User: How can a small protein grip exposed strands where greasy side chains lie among charged and polar ones? The target is the bacterial ATP synthase epsilon chain, and the binder is an 85-residue minibinder.

Target: MAAYQCDIVTPEAQLYSSEAEMVVVPGVEGEMGFLKGHEPLVSALADGDVRIKNPGSDEVTHIVVQGGYVQVSGHKVIILADRAKAKADIDVADAKAKLADVEAKLAGMSAEEAAKTTLPADKAWYEVLVKVAQAA

Starting binder: DERIESRKALPLEEALDELDRAIERVDSGEVRIASVLVIVEYKEGPPEIFQAPVGDNADALKKLFKAVEKADDSKVRRVYVLIRV

Here is the predicted structure of the unmutated complex.
Amino acid sequence: MAAYQCDIVTPEAQLYSSEAEMVVVPGVEGEMGFLKGHEPLVSALADGDVRIKNPGSDEVTHIVVQGGYVQVSGHKVIILADRAKAKADIDVADAKAKLADVEAKLAGMSAEEAAKTTLPADKAWYEVLVKVAQAA
Amino acid sequence: DERIESRKALPLEEALDELDRAIERVDSGEVRIASVLVIVEYKEGPPEIFQAPVGDNADALKKLFKAVEKADDSKVRRVYVLIRV
């Protein structure tokens, strides 16, 4: 299968930059899969697992993303994520502990106070990390 | 083999400043920008997406800047700016 460039970036870092044979993303209207030569598009992403099939291998790289957009243009796919983490790097116990900490902080706040912080986004982030890490 | 030089999510005013700085860098010859992608996210409704190949001069980038500048700031949540070199 033909390979093409795939980049996954956040405002702070470039987490993935390599050739891929197929990239599956969690689009807001459902999963979308991209092969080389896919027509140009930009689409919003839901929180979830990006799956990247490596060239010449049955191995799949899993990267969890929160929010953002995918841009498909020519021979490239770029994932612009608000947050990203490789599934292999997730410490489930740590993610659960951080989720509990965020939930405790939110319990002491009004909705108006919480909206001025990152805590609602932090909660959603740790929730998706736990969900993806525990999936088979 | 393009590299991503800048990837920022900004208020509209700061995104326009970033684009203006990119224009200045191309005009001065400091950098050759391959392309720019701008996504204007609104508080409600779908985003607006602006793309320009750039290359040797900033003409396409200046047109992109003017298009982004027209966005109603009161409706904008944030603006992604992606610059490839």

Expert: It has to cover nonpolar surface while leaving polar groups with partners or access to water. All structures and outcomes here are computed predictions, with no experimental measurement behind them. Each variant is made from, and compared with, the parent, meaning the best design so far.

User: What does p.Ile39Met/p.Arg78Lys/p.Leu82Met do?

Expert: Binder Ile39 and Leu82 rest on target Tyr69 and Leu80 respectively, while binder Arg78 forms a salt bridge with target Asp82. The variant ranks worse and is set aside. It has no reliable pose, so the cause cannot be traced to one replacement.

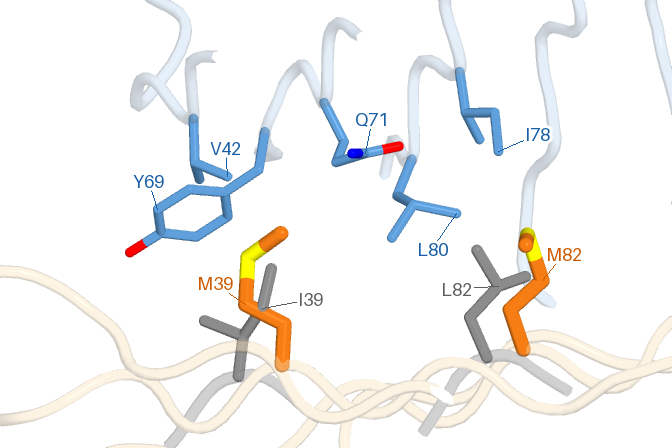
Replacements p.Ile39Met/p.Leu82Met near target Tyr69 and Leu80, with old side chains gray, new ones orange and target residues blue. These views use one predicted model apiece and draw its polar contacts as dashes; the text counts only contacts that most of the models share.

User: And p.Ile4Ser/p.Ile39Leu?

Expert: Ile4, on the binder's first strand, touches target Asp7 and Ile78, and Ile39, on its second, meets target Tyr69. Predicted affinity falls, so the parent stays. The binding geometry is uncertain, though small, polar serine may give up useful nonpolar contact.

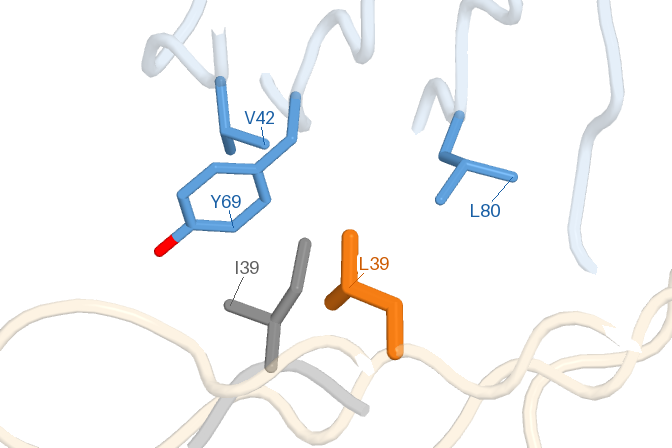
Replacement p.Ile39Leu beside target Val42, Tyr69 and Leu80.

User: What about p.Leu37Asp?

Expert: Leu37, on the binder's second strand, lies against target Gln71. The variant ranks about the same and is not kept. The binder shifts, and its Asp37 pairs with target Lys76 and touches Ile78, but nears the like-charged Asp7. Contacts with target Pro11 and Gln14 appear while some with Tyr69 and Val42 vanish, so gains may cancel losses.

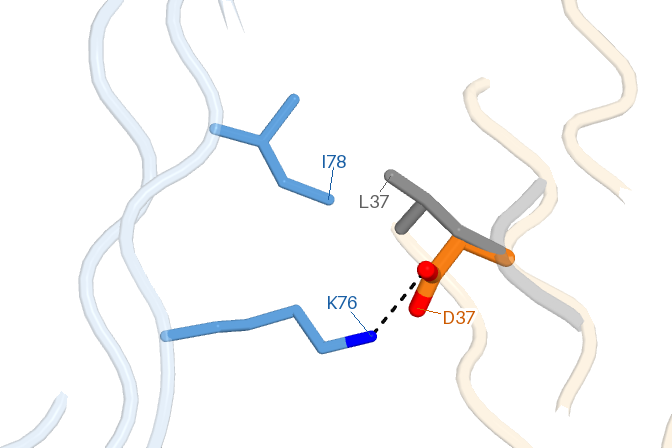
Replacement p.Leu37Asp near target Lys76 and Ile78, with the old binder laid onto the new pose.

User: How does p.Arg7Tyr/p.Ala9Ile fare?

Expert: On the binder's first strand, Arg7 touches target Val9, Thr10 and Ala13, hydrogen bonding to the backbone of the latter two, while Ala9 has no steady partner. The variant is predicted to bind far more tightly and becomes the parent. Its Tyr7 covers target Val9, Thr10, Pro11 and Leu80 and bonds to the Ala81 backbone, and its Ile9 reaches target Pro11 and Asp82. Both plausibly bury more nonpolar surface, though this comparison cannot divide the credit.

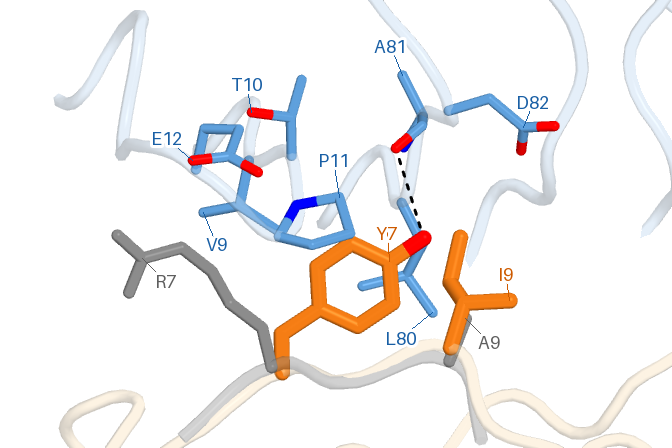
Replacements p.Arg7Tyr/p.Ala9Ile near target Val9, Pro11, Leu80 and Asp82.

User: What happens with p.Ile4Tyr/p.Leu37Ile/p.Leu82Arg?

Expert: In this parent, binder Ile4, Leu37 and Leu82 touch target Val9, Gln71 and Leu80 respectively. The variant ranks far worse and is dropped. No dependable pose emerges, but placing arginine's charge against a target leucine is one plausible cost.

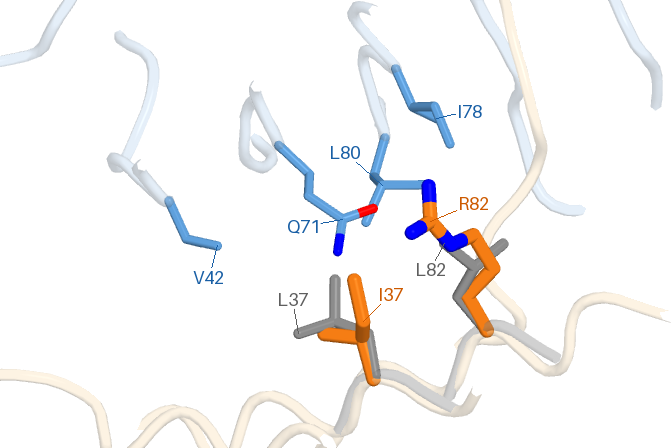
Replacements p.Leu37Ile/p.Leu82Arg near target Gln71, Ile78 and Leu80, with the variant laid onto the parent's pose.

User: And p.Ile39Tyr alone?

Expert: Binder Ile39 sits against target Tyr69. The variant is predicted to bind more weakly, so isoleucine stays. The new ring touches target Val42, Tyr69 and Leu80 and bonds to Gln71, but binder Leu37 and Gln51 lose that glutamine, and binder Glu2 loses its backbone bond with target Lys76. The larger side chain seems to gain contacts at its neighbours' expense.

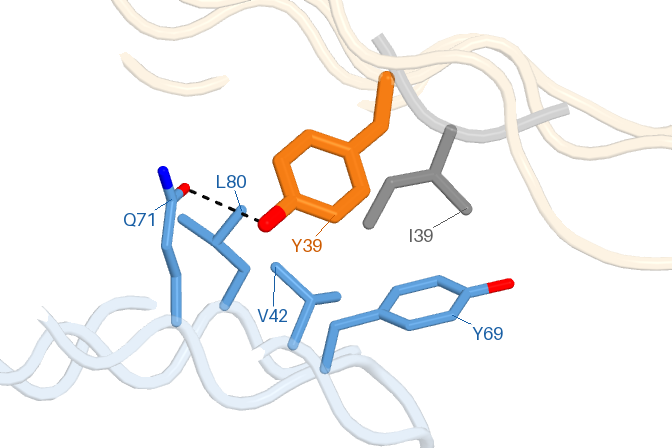
Replacement p.Ile39Tyr among target Val42, Tyr69, Gln71 and Leu80.

User: What of p.Ile49Leu/p.Gln51Phe/p.Arg84Leu?

Expert: Binder Ile49 touches target Val42, and binder Gln51 and Arg84 hydrogen bond to target Gln71. The arginine also lies on target Ile78, near the positive Lys76. The set is predicted to be tolerated, leaving the parent unchanged. The leucines keep contact with target Val42 and Ile78, while phenylalanine only grazes Gln71. Reduced repulsion may offset the lost hydrogen bonds.

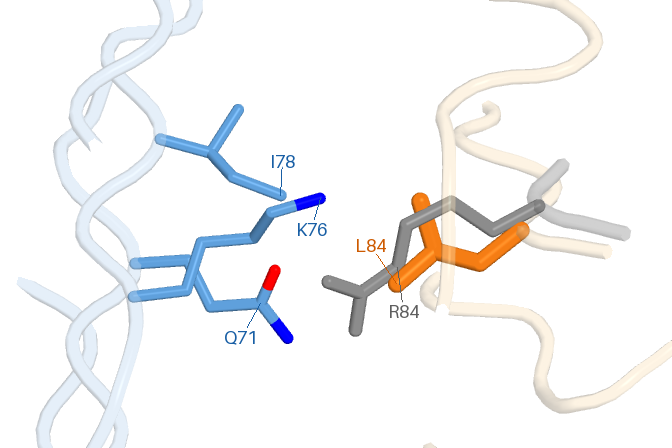
Replacement p.Arg84Leu beside target Gln71, Lys76 and Ile78.

User: How about p.Ile9Pro/p.Tyr80Phe?

Expert: Binder Ile9 contacts target Pro11 and Asp82. Tyr80, on the binder's fourth strand, covers target Gly68 and Tyr69 and bonds to Asp82. Predicted affinity falls sharply, and neither replacement is kept. Proline retains only target Pro11, phenylalanine only target Tyr69, and binder Tyr7 loses its bond to target Ala81. Proline lacks a backbone amide hydrogen and may distort the strand, although the two effects are not separated.

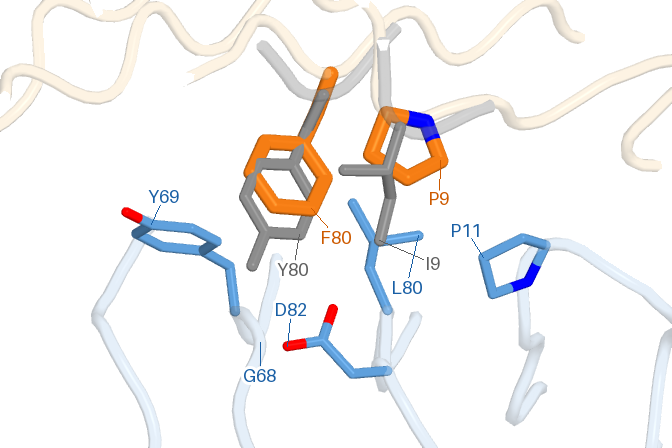
Replacements p.Ile9Pro/p.Tyr80Phe near target Pro11, Tyr69 and Asp82.

User: And p.Ile39Val/p.Tyr80Ala?

Expert: Both old residues lean on target Tyr69, with the binder's tyrosine also engaging target Gly68 and Asp82. The ranking hardly moves, and the parent stays. Valine still meets target Tyr69, but alanine has no lasting contact, and binder Tyr7, Ile9 and Pro47 also shed interactions. The contacts do not explain why this costs so little.

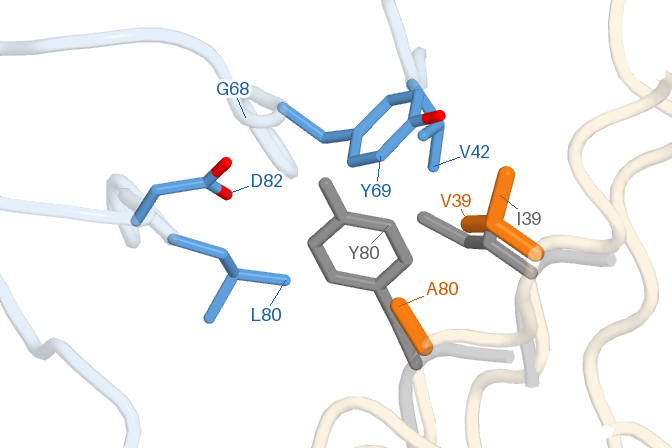
Replacements p.Ile39Val/p.Tyr80Ala near target Gly68, Tyr69 and Asp82.

User: What does p.Tyr80Leu do?

Expert: It replaces that same tyrosine, which spans target Gly68, Tyr69 and Asp82. This variant ranks better and becomes the parent. Binder Leu80 touches only target Tyr69, and binder Tyr7 loses its bond to target Ala81. Lost contacts cannot explain a gain, but leucine may fit more easily or avoid the cost of stripping water from a hydroxyl.

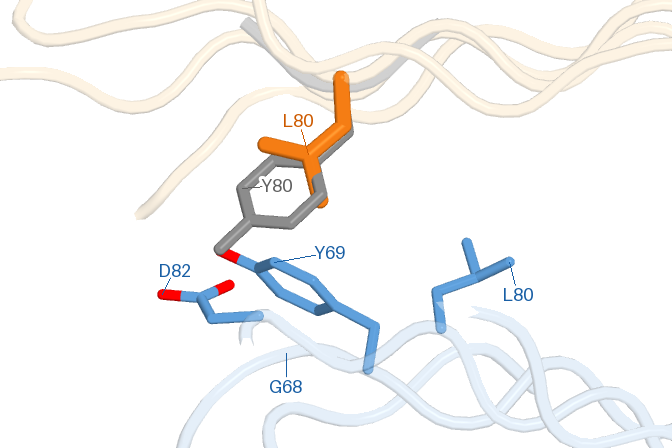
Replacement p.Tyr80Leu beside target Gly68, Tyr69 and Asp82.

User: What about p.Ile39Val/p.Glu41Arg/p.Leu82Arg?

Expert: Binder Ile39 and Glu41 contact target Tyr69, the glutamate with a hydrogen bond, while binder Leu82 covers target Ile78 and Leu80. The combination is predicted to be severely damaging and is discarded. Its placement is unresolved. Arginine facing that nonpolar pair is again suspect, as is the charge reversal at binder position 41.

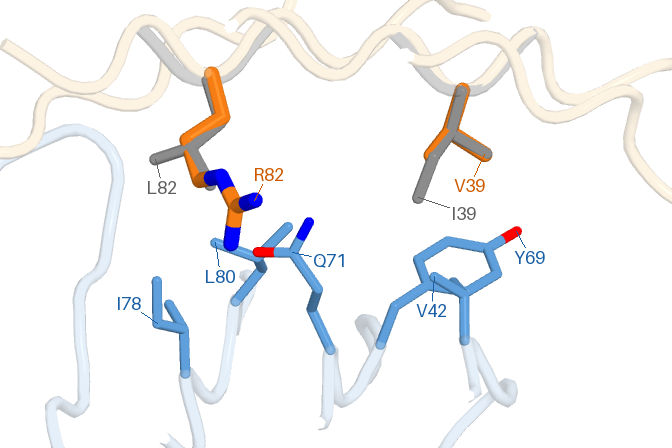
Replacements p.Ile39Val/p.Leu82Arg near target Tyr69, Ile78 and Leu80, with the variant laid onto the parent's pose.

User: And p.Tyr7Phe?

Expert: Binder Tyr7 lies across target Val9, Thr10, Pro11 and Leu80. Predicted affinity is essentially unchanged, and tyrosine stays. Phenylalanine covers the same residues, suggesting that the hydroxyl contributes little in this parent.

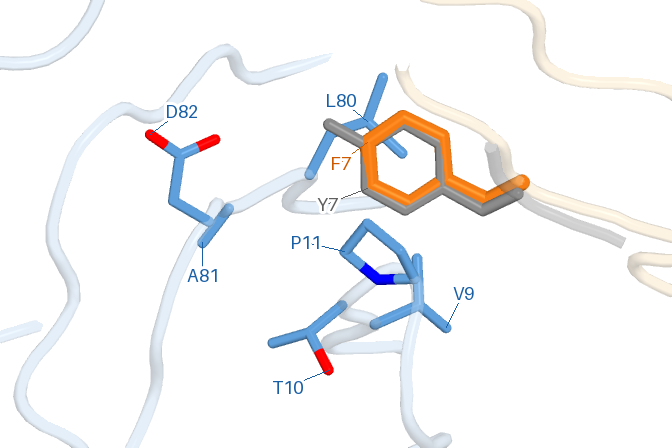
Replacement p.Tyr7Phe against target Val9, Thr10, Pro11 and Leu80.

User: How does p.Tyr7Arg compare?

Expert: It exchanges the ring on that same patch for the starting residue. The variant ranks far worse and is dropped. Arginine bonds to the backbone of target Thr10, Pro11 and Ala13 but misses Leu80, and binder Ile4 leaves target Ile78. This isolates position 7, where exposed hydrogen bonds apparently cannot substitute for aromatic packing.

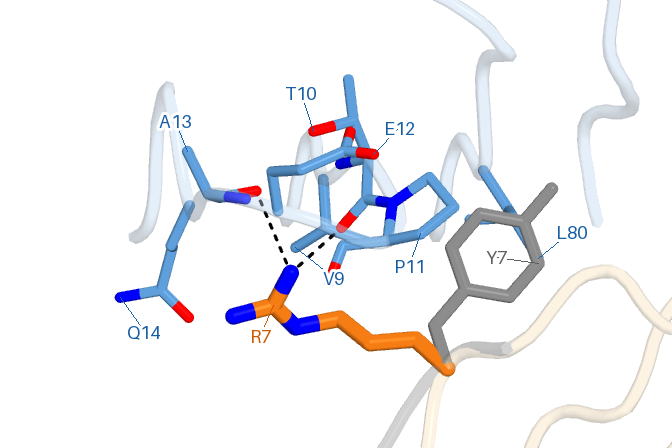
Replacement p.Tyr7Arg near target Thr10, Pro11, Ala13 and Leu80.

User: What happens with p.Glu41Leu/p.Ile49Tyr/p.Leu82Tyr?

Expert: Binder Glu41 bonds to target Tyr69, Ile49 meets target Val42, and Leu82 covers target Ile78 and Leu80. The variant is predicted to bind far more weakly, so the parent stands. Without a trustworthy pose, crowding by the tyrosines and loss of the hydrogen bond remain guesses.

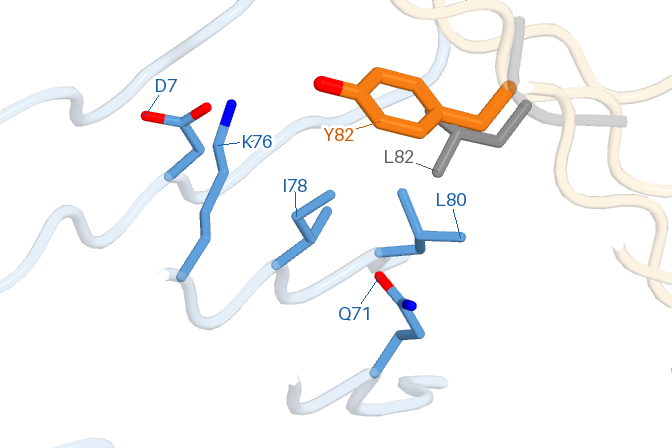
Replacement p.Leu82Tyr near target Gln71, Ile78 and Leu80.

User: And p.Tyr7Glu/p.Glu41Asp?

Expert: Binder Tyr7 covers the patch around target Pro11, and binder Glu41 reaches target Tyr69. Predicted affinity falls steeply, and the pair is rejected. No clear binding arrangement results. A carboxylate probably suits the nonpolar patch poorly, and the shorter aspartate may add to the loss.

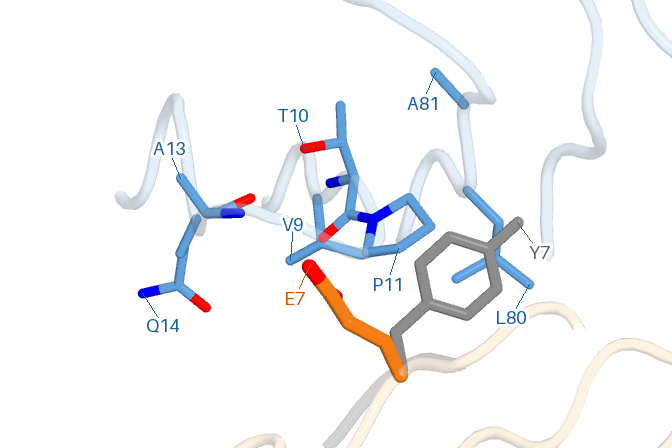
Replacement p.Tyr7Glu near target Val9, Pro11 and Leu80, with the variant laid onto the parent's pose.

User: What of p.Glu2Asp/p.Ile39Leu?

Expert: Glu2, in a binder loop, has a backbone hydrogen bond with target Lys76, and binder Ile39 touches target Tyr69. The variant ranks level with the parent, which stays. Aspartate forms a salt bridge with that lysine, and leucine keeps the tyrosine contact. Elsewhere, gains such as binder Arg84 pairing with target Asp7 may balance lost packing on target Gln71 and Ile78.

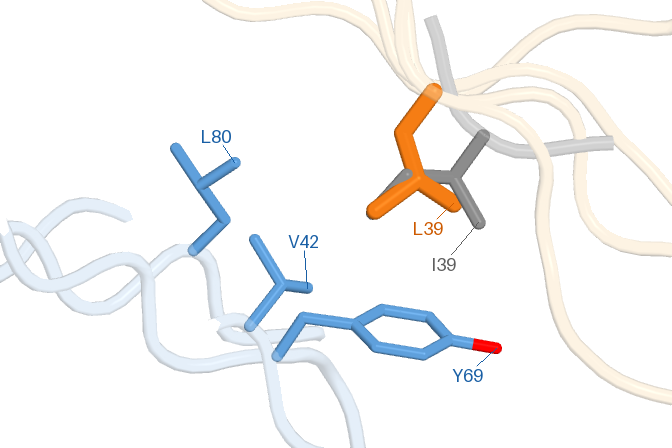
Replacement p.Ile39Leu near target Val42, Tyr69 and Leu80.

User: How about p.Gln51Glu?

Expert: Gln51, on the binder's third strand, hydrogen bonds to target Gln71. The replacement is predicted to be tolerated but is not carried forward. Glutamate only brushes target Val42 and Gln71, so the original bond probably adds little.

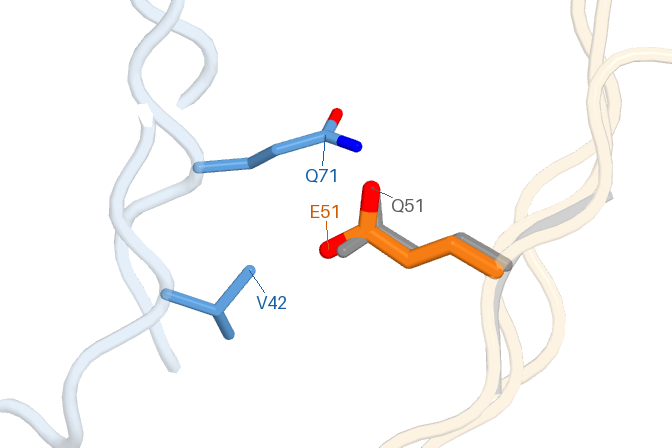
Replacement p.Gln51Glu beside target Val42 and Gln71.

User: And p.Glu2Gln?

Expert: Binder Glu2 meets target Lys76 through a backbone hydrogen bond. Predicted affinity holds steady, and glutamate stays. Glutamine keeps that bond, which suggests the negative charge is dispensable.

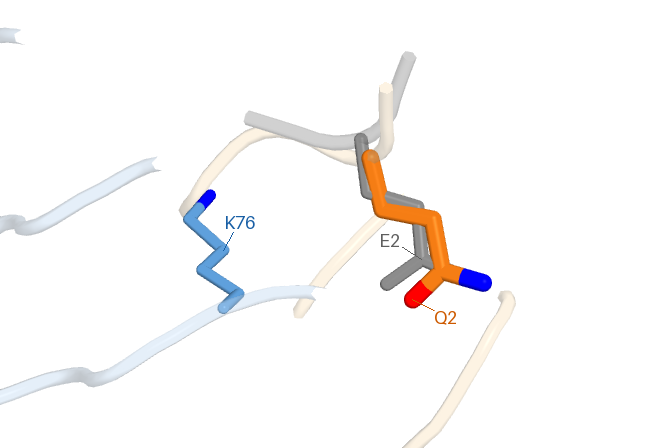
Replacement p.Glu2Gln beside target Lys76.

User: What does p.Asp1Gly/p.Asp56Glu/p.Arg84Val do?

Expert: Binder Asp1 and Asp56 sit in loops without stable target contacts. Arg84, on its fourth strand, touches target Ile78 close to Lys76. Predicted affinity rises, and all three replacements are kept. The loop positions remain unengaged, and valine only skims target Lys76 and Ile78. Relief of charge repulsion is plausible, but it is not isolated, and the earlier set containing p.Arg84Leu brings no gain.

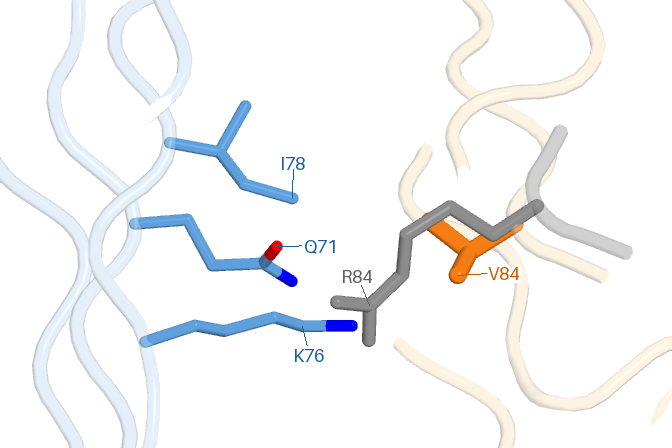
Replacement p.Arg84Val near target Gln71, Lys76 and Ile78.

User: Which design ranks best overall?

Expert: The one carrying p.Asp1Gly/p.Arg7Tyr/p.Ala9Ile/p.Asp56Glu/p.Tyr80Leu/p.Arg84Val. It ranks far better than the start, and its interface is predicted with confidence.

Final binder: GERIESYKILPLEEALDELDRAIERVDSGEVRIASVLVIVEYKEGPPEIFQAPVGENADALKKLFKAVEKADDSKVRRVLVLIVV

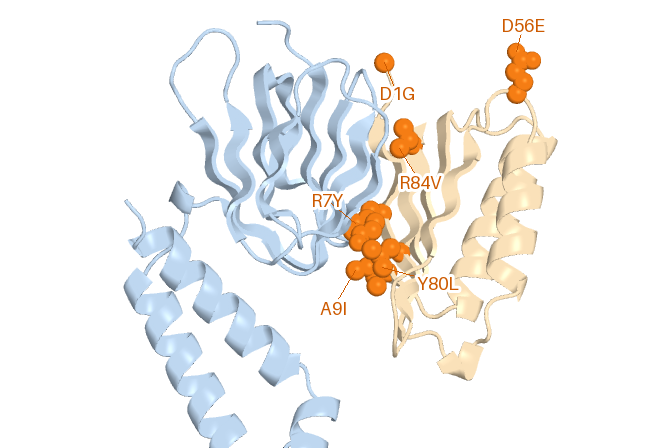
The final complex, with the target pale blue, the binder pale orange and side chains that differ from the start as orange spheres.

User: What does this target want from a binder?

Expert: Most clearly, the predictions favor an aromatic ring at binder position 7, over target Val9, Pro11 and Leu80. In the best design, isoleucines at positions 4 and 9 extend that nonpolar cover. Against target Tyr69, the predictions favor leucine over tyrosine at binder position 80 and a modest aliphatic residue at 39, alongside binder Glu41 and Pro47. Binder Leu82, on target Ile78 and Leu80, looks worth keeping, since every variant replacing it ranks worse, though none changes it alone.

Binder Ile49 on target Val42 and the Arg78 salt bridge to target Asp82 also persist, without being tested singly. Binder positions 2, 37 and 51 accept some change, and an uncharged residue appears to suit 84. The predictions argue against charge at 7 and tyrosine at 39 and, less certainly, against proline at 9 and charged or bulky residues at 82.